Nanobody substitutions against a ribonuclease P protein

The nanobody covers a surface of the ribonuclease P protein component from Eubacteriales where strands bearing aromatic and aliphatic side chains meet helices rich in lysine and arginine. All structures and binding changes here are computed predictions, not laboratory measurements.

Target sequence: MSKVLTLKKRKNFRQVYKYGFFVSNRLLVLYFLKNKENKKGHFGFVVSKKVGKAVVRNRLRRLLKEVCRLNEAIFPKDYNIVILARKGAAKESYHSLKMCLLKLSKNAQEKGGFNVN

Starting nanobody: QVKLEESGGGSVQTGGSLRLTCAASGRTSGISAVGWFRQAPGKEREFVSGINWPSGNTGYADSVKGRFTISRDNAKNTVDLQMNSLKPEDTAIYYCAALWIEMGPDEEDNELYWGQGTQVTVSS

Co-folded model of the target and the binder:
């Protein structure tokens, strides 16, 4: 069974926003920060209010979590990662979101986006 | 709500230098991070360098480390990218992007703003 560790507290989201960096496309923003204590990284899922009403946003949040749960190996293990869904993601399928996340993670890792001073 | 204007692009020979500036205006208090990205013809847009707005932390793509320096001026709401030792491979349209995040007590929102881009051309 694959299990995604999630960020539980708003202070942990704020740490990613305060110190981290991002990559993006039209659907998603991937905000990332290396863990200070070399601990296994956690995922945060944020859906923009512009995506729609709460039912729509909660469905999209659950879908993104499921993509990450089933595909966690594509992300670096010692980073906290906040995935922000932009307006364009509202009607996207599991497969579309998976391909988007794969591409964003690959670009961040291969282009040195995770190598910060 | 946030507007970005890039400037400083142009043409130089290999080994030359350019300084790009991204000026932010509007509701800039919500900016979380600013990044420079670039896109060469026929290629996907790629991360070049970023600066975290609250902390001042900087990051660089491996291909530009040691040659490019990102900096900011909070008073002027500008972010600069000093590009030294330029190579033909650095030829691209350079875009400034600002990630704006509002963290409210009950909810948060986000918006990504892009500049129009500025051309950098490095000749042999």
């Amino acid at each position: 069974m694959s299990k995604v560790l999630t960020l539980k507290k708003r202070k942990n989201f704020r740490q990613v926003y305060k110190y981290g960096f991002f990559v993006s496309n039209r659907l998603l923003v991937l905000y990332f920060l290396k863990n200070k204590e070399n601990k296994k990284g956690h995922f945060g899922f944020v859906v923009s209010k512009k995506v729609g009403k709460a039912v729509v946003r909660n469905r999209l949040r659950r879908l993104l979590k499921e993509v990450c749960r089933l595909n966690e190996a594509i992300f670096p293990k010692d980073y906290n990662i906040v995935i922000l869904a932009r307006k364009g993601a509202a009607k996207e399928s599991y497969h579309s979101l998976k391909m988007c996340l794969l591409k964003l993670s690959k670009n961040a890792q291969e282009k040195g986006g995770f190598n910060v001073n | 709500q946030v507007k970005l204007e890039e400037s400083g692009g142009g043409s130089v020979q290999t080994g030359g230098s350019l300084r790009l500036t991204c000026a932010a205006s509007g509701r800039t208090s919500g900016i979380s991070a600013v990044g420079w990205f670039r896109q060469a013809p026929g290629k996907e847009r790629e991360f070049v360098s970023g600066i975290n707005w609250p902390s001042g932390n900087t990051g660089y793509a491996d291909s530009v480390k040691g040659r490019f320096t990102i900096s900011r001026d909070n008073a002027k709401n500008t972010v600069d990218l000093q590009m030294n030792s330029l190579k033909p491979e650095d030829t691209a349209i350079y875009y400034c992007a600002a990630l704006w995040i509002e963290m409210g007590p009950d909810e948060e929102d986000n918006e990504l703003y892009w500049g129009q881009g500025t051309q950098v051309t490095v000749s042999s």

Numbering runs sequentially along each chain, not by an antibody scheme. CDR1, CDR2 and CDR3 are the binder's variable loops.

In CDR3, binder I101 rests against target Y17 and Y31. What does I101S do?

Result: The mutant is predicted to bind worse, and no reliable pose emerges. Serine is probably too small and polar to cover the two rings.

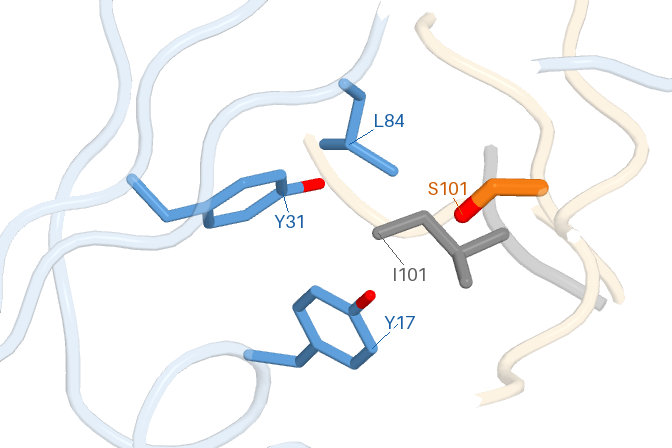
I101S beside target Y17, Y31 and L84, with the old side chain gray, the new one orange and target residues blue. Only one of the repeated predictions is pictured each time, with dashes for its possible hydrogen bonds; the text follows the consensus of the predictions, so the two can differ.

Binder L99, also in CDR3, sits against target F22, V29 and Y31. How does L99F fare?

Result: The predicted effect is negative. The binder's placement is uncertain, but a rigid ring may fit this hydrophobic patch less well than leucine.

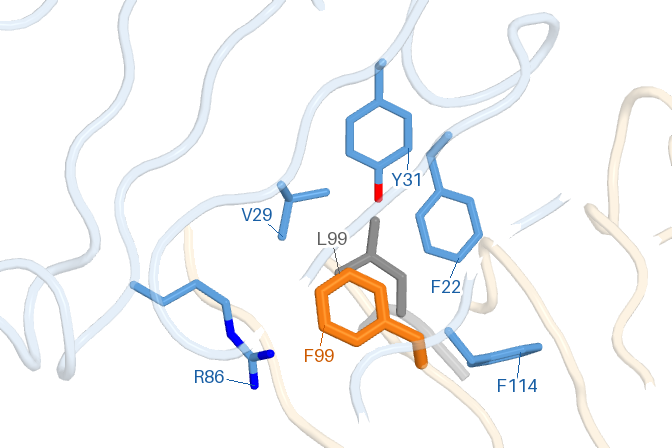
L99F with target F22, V29 and Y31.

In CDR1, binder S32 hydrogen-bonds to target Y31 and the backbone of target Y17. What follows from S32F?

Result: The substitution is predicted to be deleterious. There is no dependable pose to inspect, though phenylalanine adds bulk and lacks serine's hydroxyl.

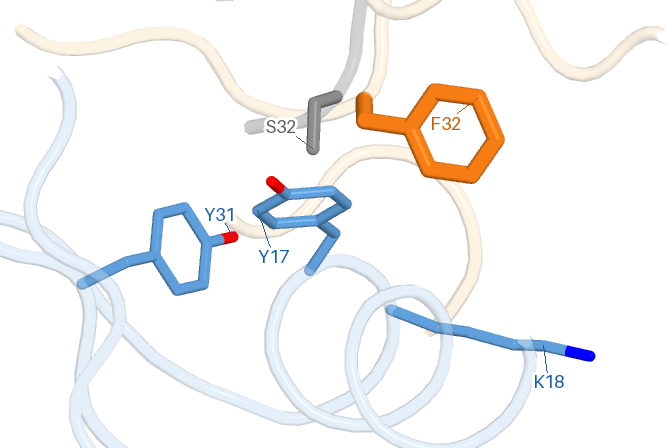
S32F with target Y17, K18 and Y31.

What about S32V, which puts a smaller hydrophobic group beside target Y17 and Y31?

Result: This mutant is also predicted to bind worse, again without a trustworthy pose. Together, the two suggest that the position needs a small hydrogen-bonding side chain.

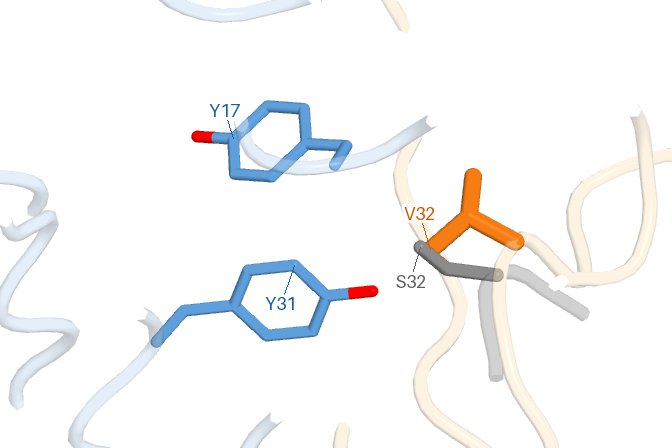
S32V with target Y17 and Y31.

In CDR2, binder S55 hydrogen-bonds to the backbone of target K18 and touches target Y19. How does S55T compare?

Result: The predicted effect is negative, and the pose is uncertain. Threonine keeps a hydroxyl, so its extra methyl group may be the difficulty.

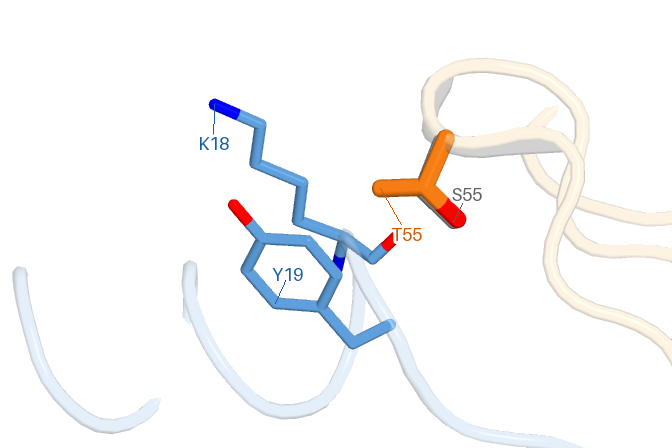
S55T laid onto the earlier design's pose, with target K18 and Y19.

Binder E108 in CDR3 hydrogen-bonds to target Y17 and lies against both that ring and target V46. What does shortening it through E108D do?

Result: The modelled interface improves, and E108D is carried forward. D108 keeps those contacts and adds a salt bridge to target R10, while binder E107 switches its salt bridge from target K49 to R61. The shorter side chain probably positions its charge better on this basic surface.

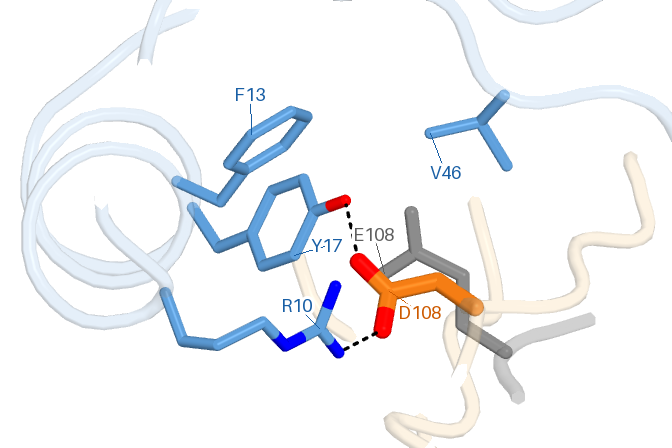
E108D with target R10, Y17 and V46.

Binder L112 in CDR3 leans on target F22 and R86. What happens when L112S joins E108D?

Result: The mutant is predicted to bind worse than the best design so far. S112 hydrogen-bonds to target R86, and binder N52 gains contact with target F114, but these apparently cannot replace leucine's packing.

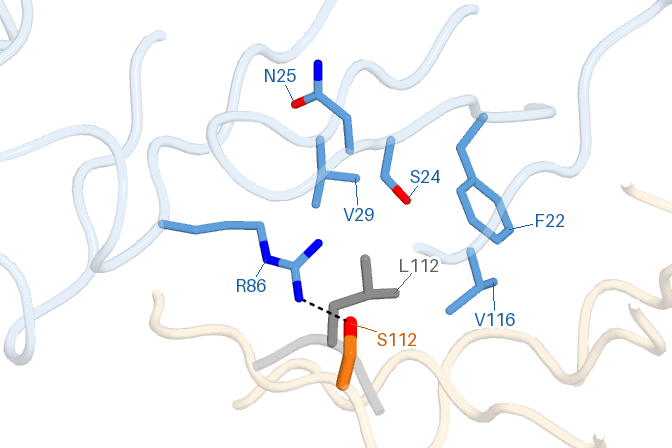
L112S with target F22, S24, V29 and R86.

Binder V34 in CDR1 only grazes target F22. What is the effect of V34I?

Result: The modelled interface deteriorates sharply. I34 has just a glancing contact with target F114, and the contacts do not explain so large a change.

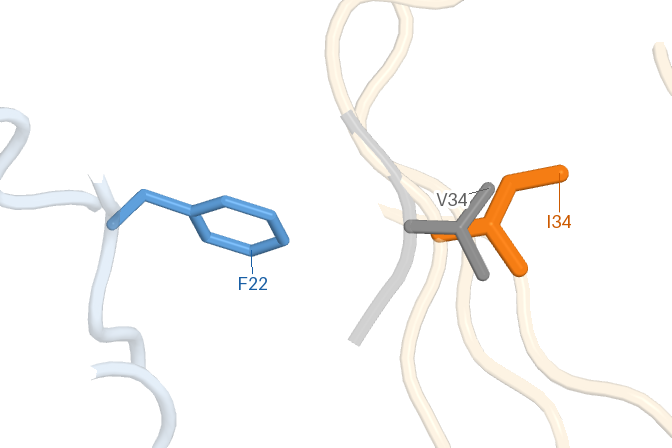
V34I with target F22.

In CDR3, binder M103 lies along target R14 and Y17. How does M103E fare?

Result: It is predicted to be beneficial and joins E108D in the best design so far. E103 still touches both residues and forms salt bridges with target R10 and R14, so complementary charge is the likely reason. Packing against target Y31 also shifts from binder I101 to S32 and A33.

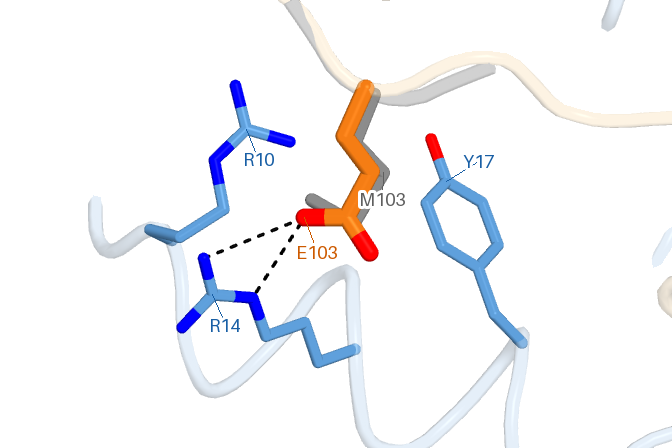
M103E with target R10, R14 and Y17.

What does L99M do where the binder's leucine meets target F22, V29 and Y31?

Result: The mutant is predicted to bind far worse. Methionine reaches the same residues, but binder E103 loses its packing against target Y17, as does binder D108 against target V46. Taken with L99F, this suggests that leucine's shape matters beyond its hydrophobicity.

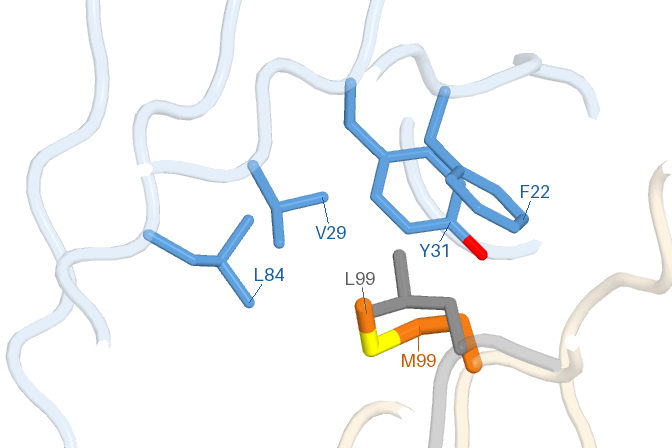
L99M with target F22, V29, Y31 and L84.

Binder L112 still contacts target F22 and R86. How does L112S behave with M103E present?

Result: The predicted effect is strongly negative. S112 again hydrogen-bonds to target R86. Binder S32 loses its bond to the target Y17 backbone, and binder S32 and A33 stop packing against target Y31. In both backgrounds, leucine probably helps seat the binder.

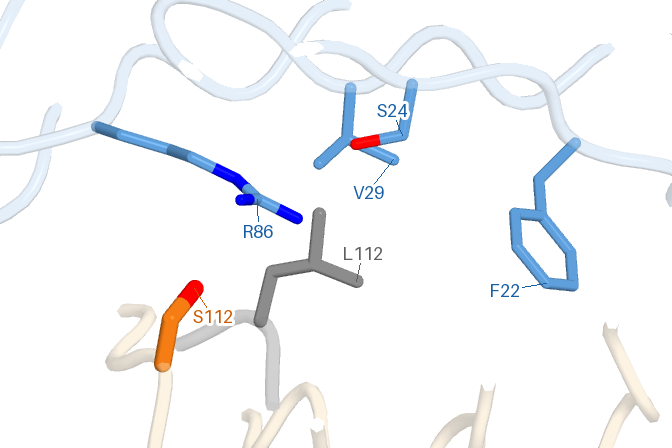
L112S with target F22, S24, V29 and R86.

Binder S55 now touches target K18 and Y19 while bonding to the K18 backbone. What does S55D bring?

Result: It is predicted to be highly deleterious, with no reliable pose. Despite the nearby lysine, aspartate may be unsuitable because it cannot donate a hydrogen bond to a backbone carbonyl.

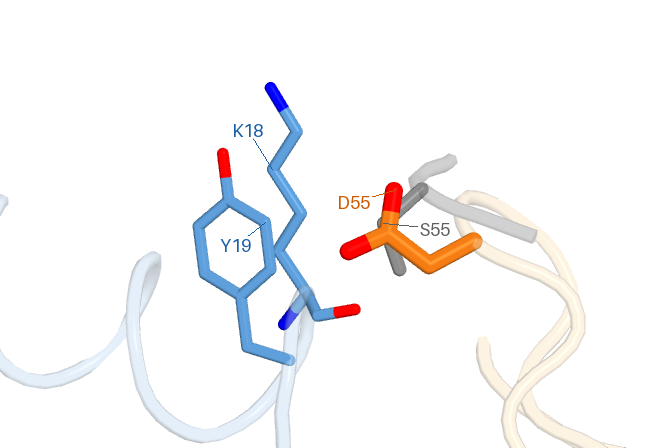
S55D with target K18 and Y19.

Binder N110 in CDR3 touches target L84. What follows from N110F?

Result: The modelled interface improves greatly, and N110F is kept alongside E108D and M103E. The ring spreads across target V46, S48, L84, A85 and R86, probably burying a largely nonpolar patch that asparagine leaves open. Elsewhere, binder E44 gains a hydrogen bond to target N107, and binder E111 loses packing against target K50.

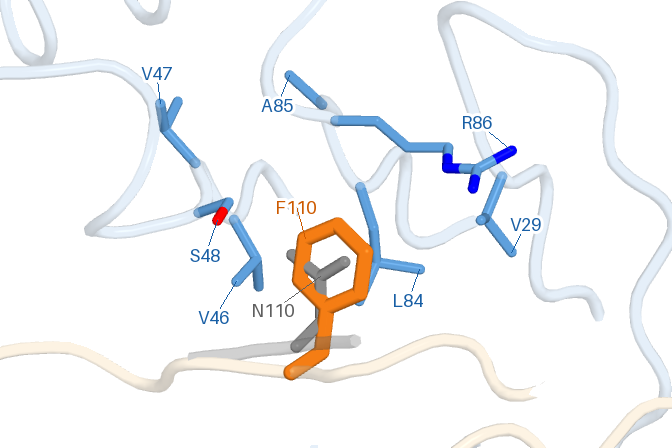
N110F with target V46, S48, L84, A85 and R86.

How does S55L fare, replacing the binder serine that bonds to the target K18 backbone and touches K18 and Y19?

Result: The mutant is predicted to bind much worse. Leucine retains only the contact with target Y19, while binder A33 and F47 lose contact with target Y31 and G113, respectively. All three replacements suggest that both serine's small size and its hydroxyl matter.

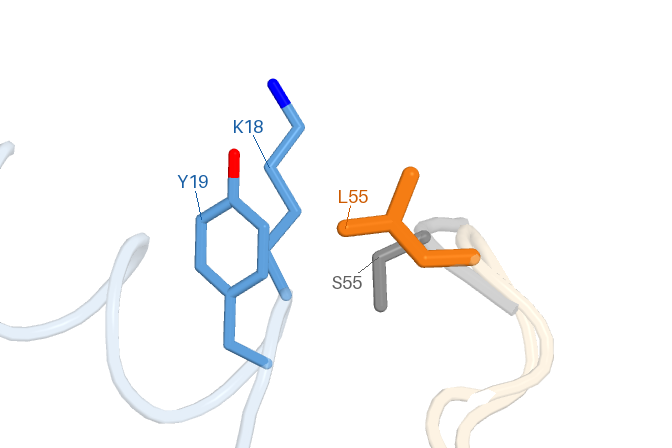
S55L with target K18 and Y19.

Binder N52 in CDR2 hydrogen-bonds to the target backbone at Y17, K18 and G20, and rests against K18 and Y19. What does N52S do?

Result: It is predicted to be neutral and is not kept. Serine bonds to the backbone of target Y19 and G20 and still touches Y19, which may compensate for the contacts it gives up. The bond from binder E44 to target N107 is lost.

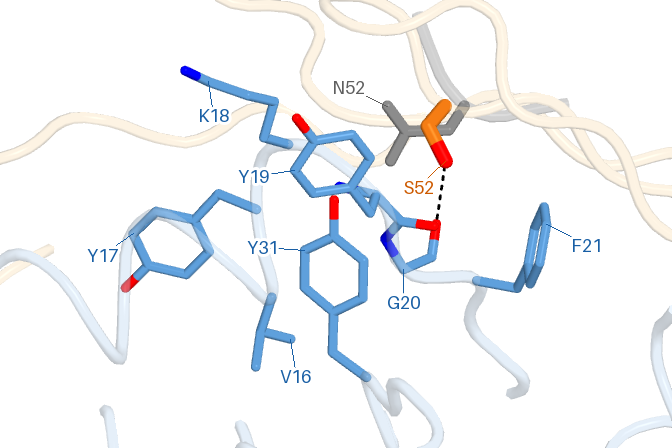
N52S with target Y17, K18, Y19 and G20.

Binder T58 in CDR2 just brushes target F21. What is the effect of T58R?

Result: Predicted binding is about the same, so threonine stays. Arginine only skims target F21 and N117, probably too peripheral a position to matter much. Binder E44 again loses its bond to target N107.

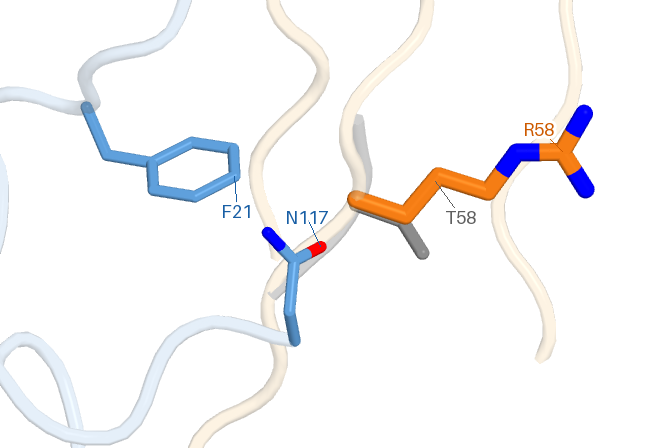
T58R with target F21 and N117.

The best design overall carries M103E, E108D and N110F, all in CDR3. It is predicted to bind far better than the starting nanobody, with a confidently modelled interface.

Final nanobody: QVKLEESGGGSVQTGGSLRLTCAASGRTSGISAVGWFRQAPGKEREFVSGINWPSGNTGYADSVKGRFTISRDNAKNTVDLQMNSLKPEDTAIYYCAALWIEEGPDEDDFELYWGQGTQVTVSS

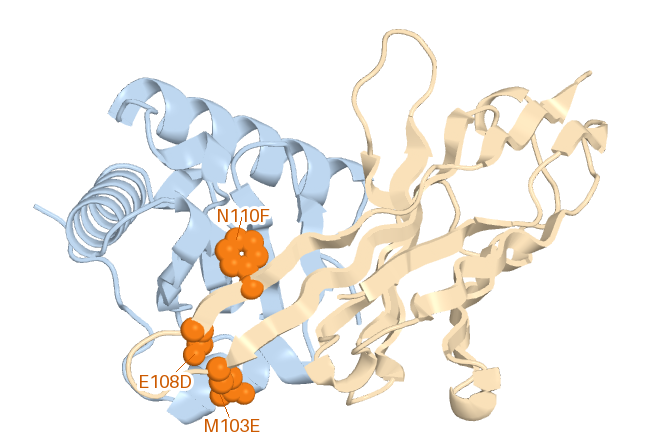
The whole final complex, with the target pale blue, the binder pale orange and the side chains changed by M103E, E108D and N110F as orange spheres.

Against this target, the predictions favor a CDR3 that combines acidic and hydrophobic side chains. Glutamate at binder position 103 pairs with target R10 and R14, and aspartate at 108 with R10. Phenylalanine at 110 covers the patch around target V46 and L84, while binder L99, I101 and L112 cover the surface around target Y17, F22 and Y31. In the other loops, the predictions favor small hydrogen-bonding serines at 32 and 55, and accept either asparagine or serine at 52 and threonine or arginine at 58.

They disfavor enlarging binder S32, V34 or S55, reshaping L99, and exchanging the hydrophobic bulk of I101 or L112 for serine. Negative charge is expected to help where it reaches the target's arginines, but not where it replaces the backbone hydrogen bond made by binder S55.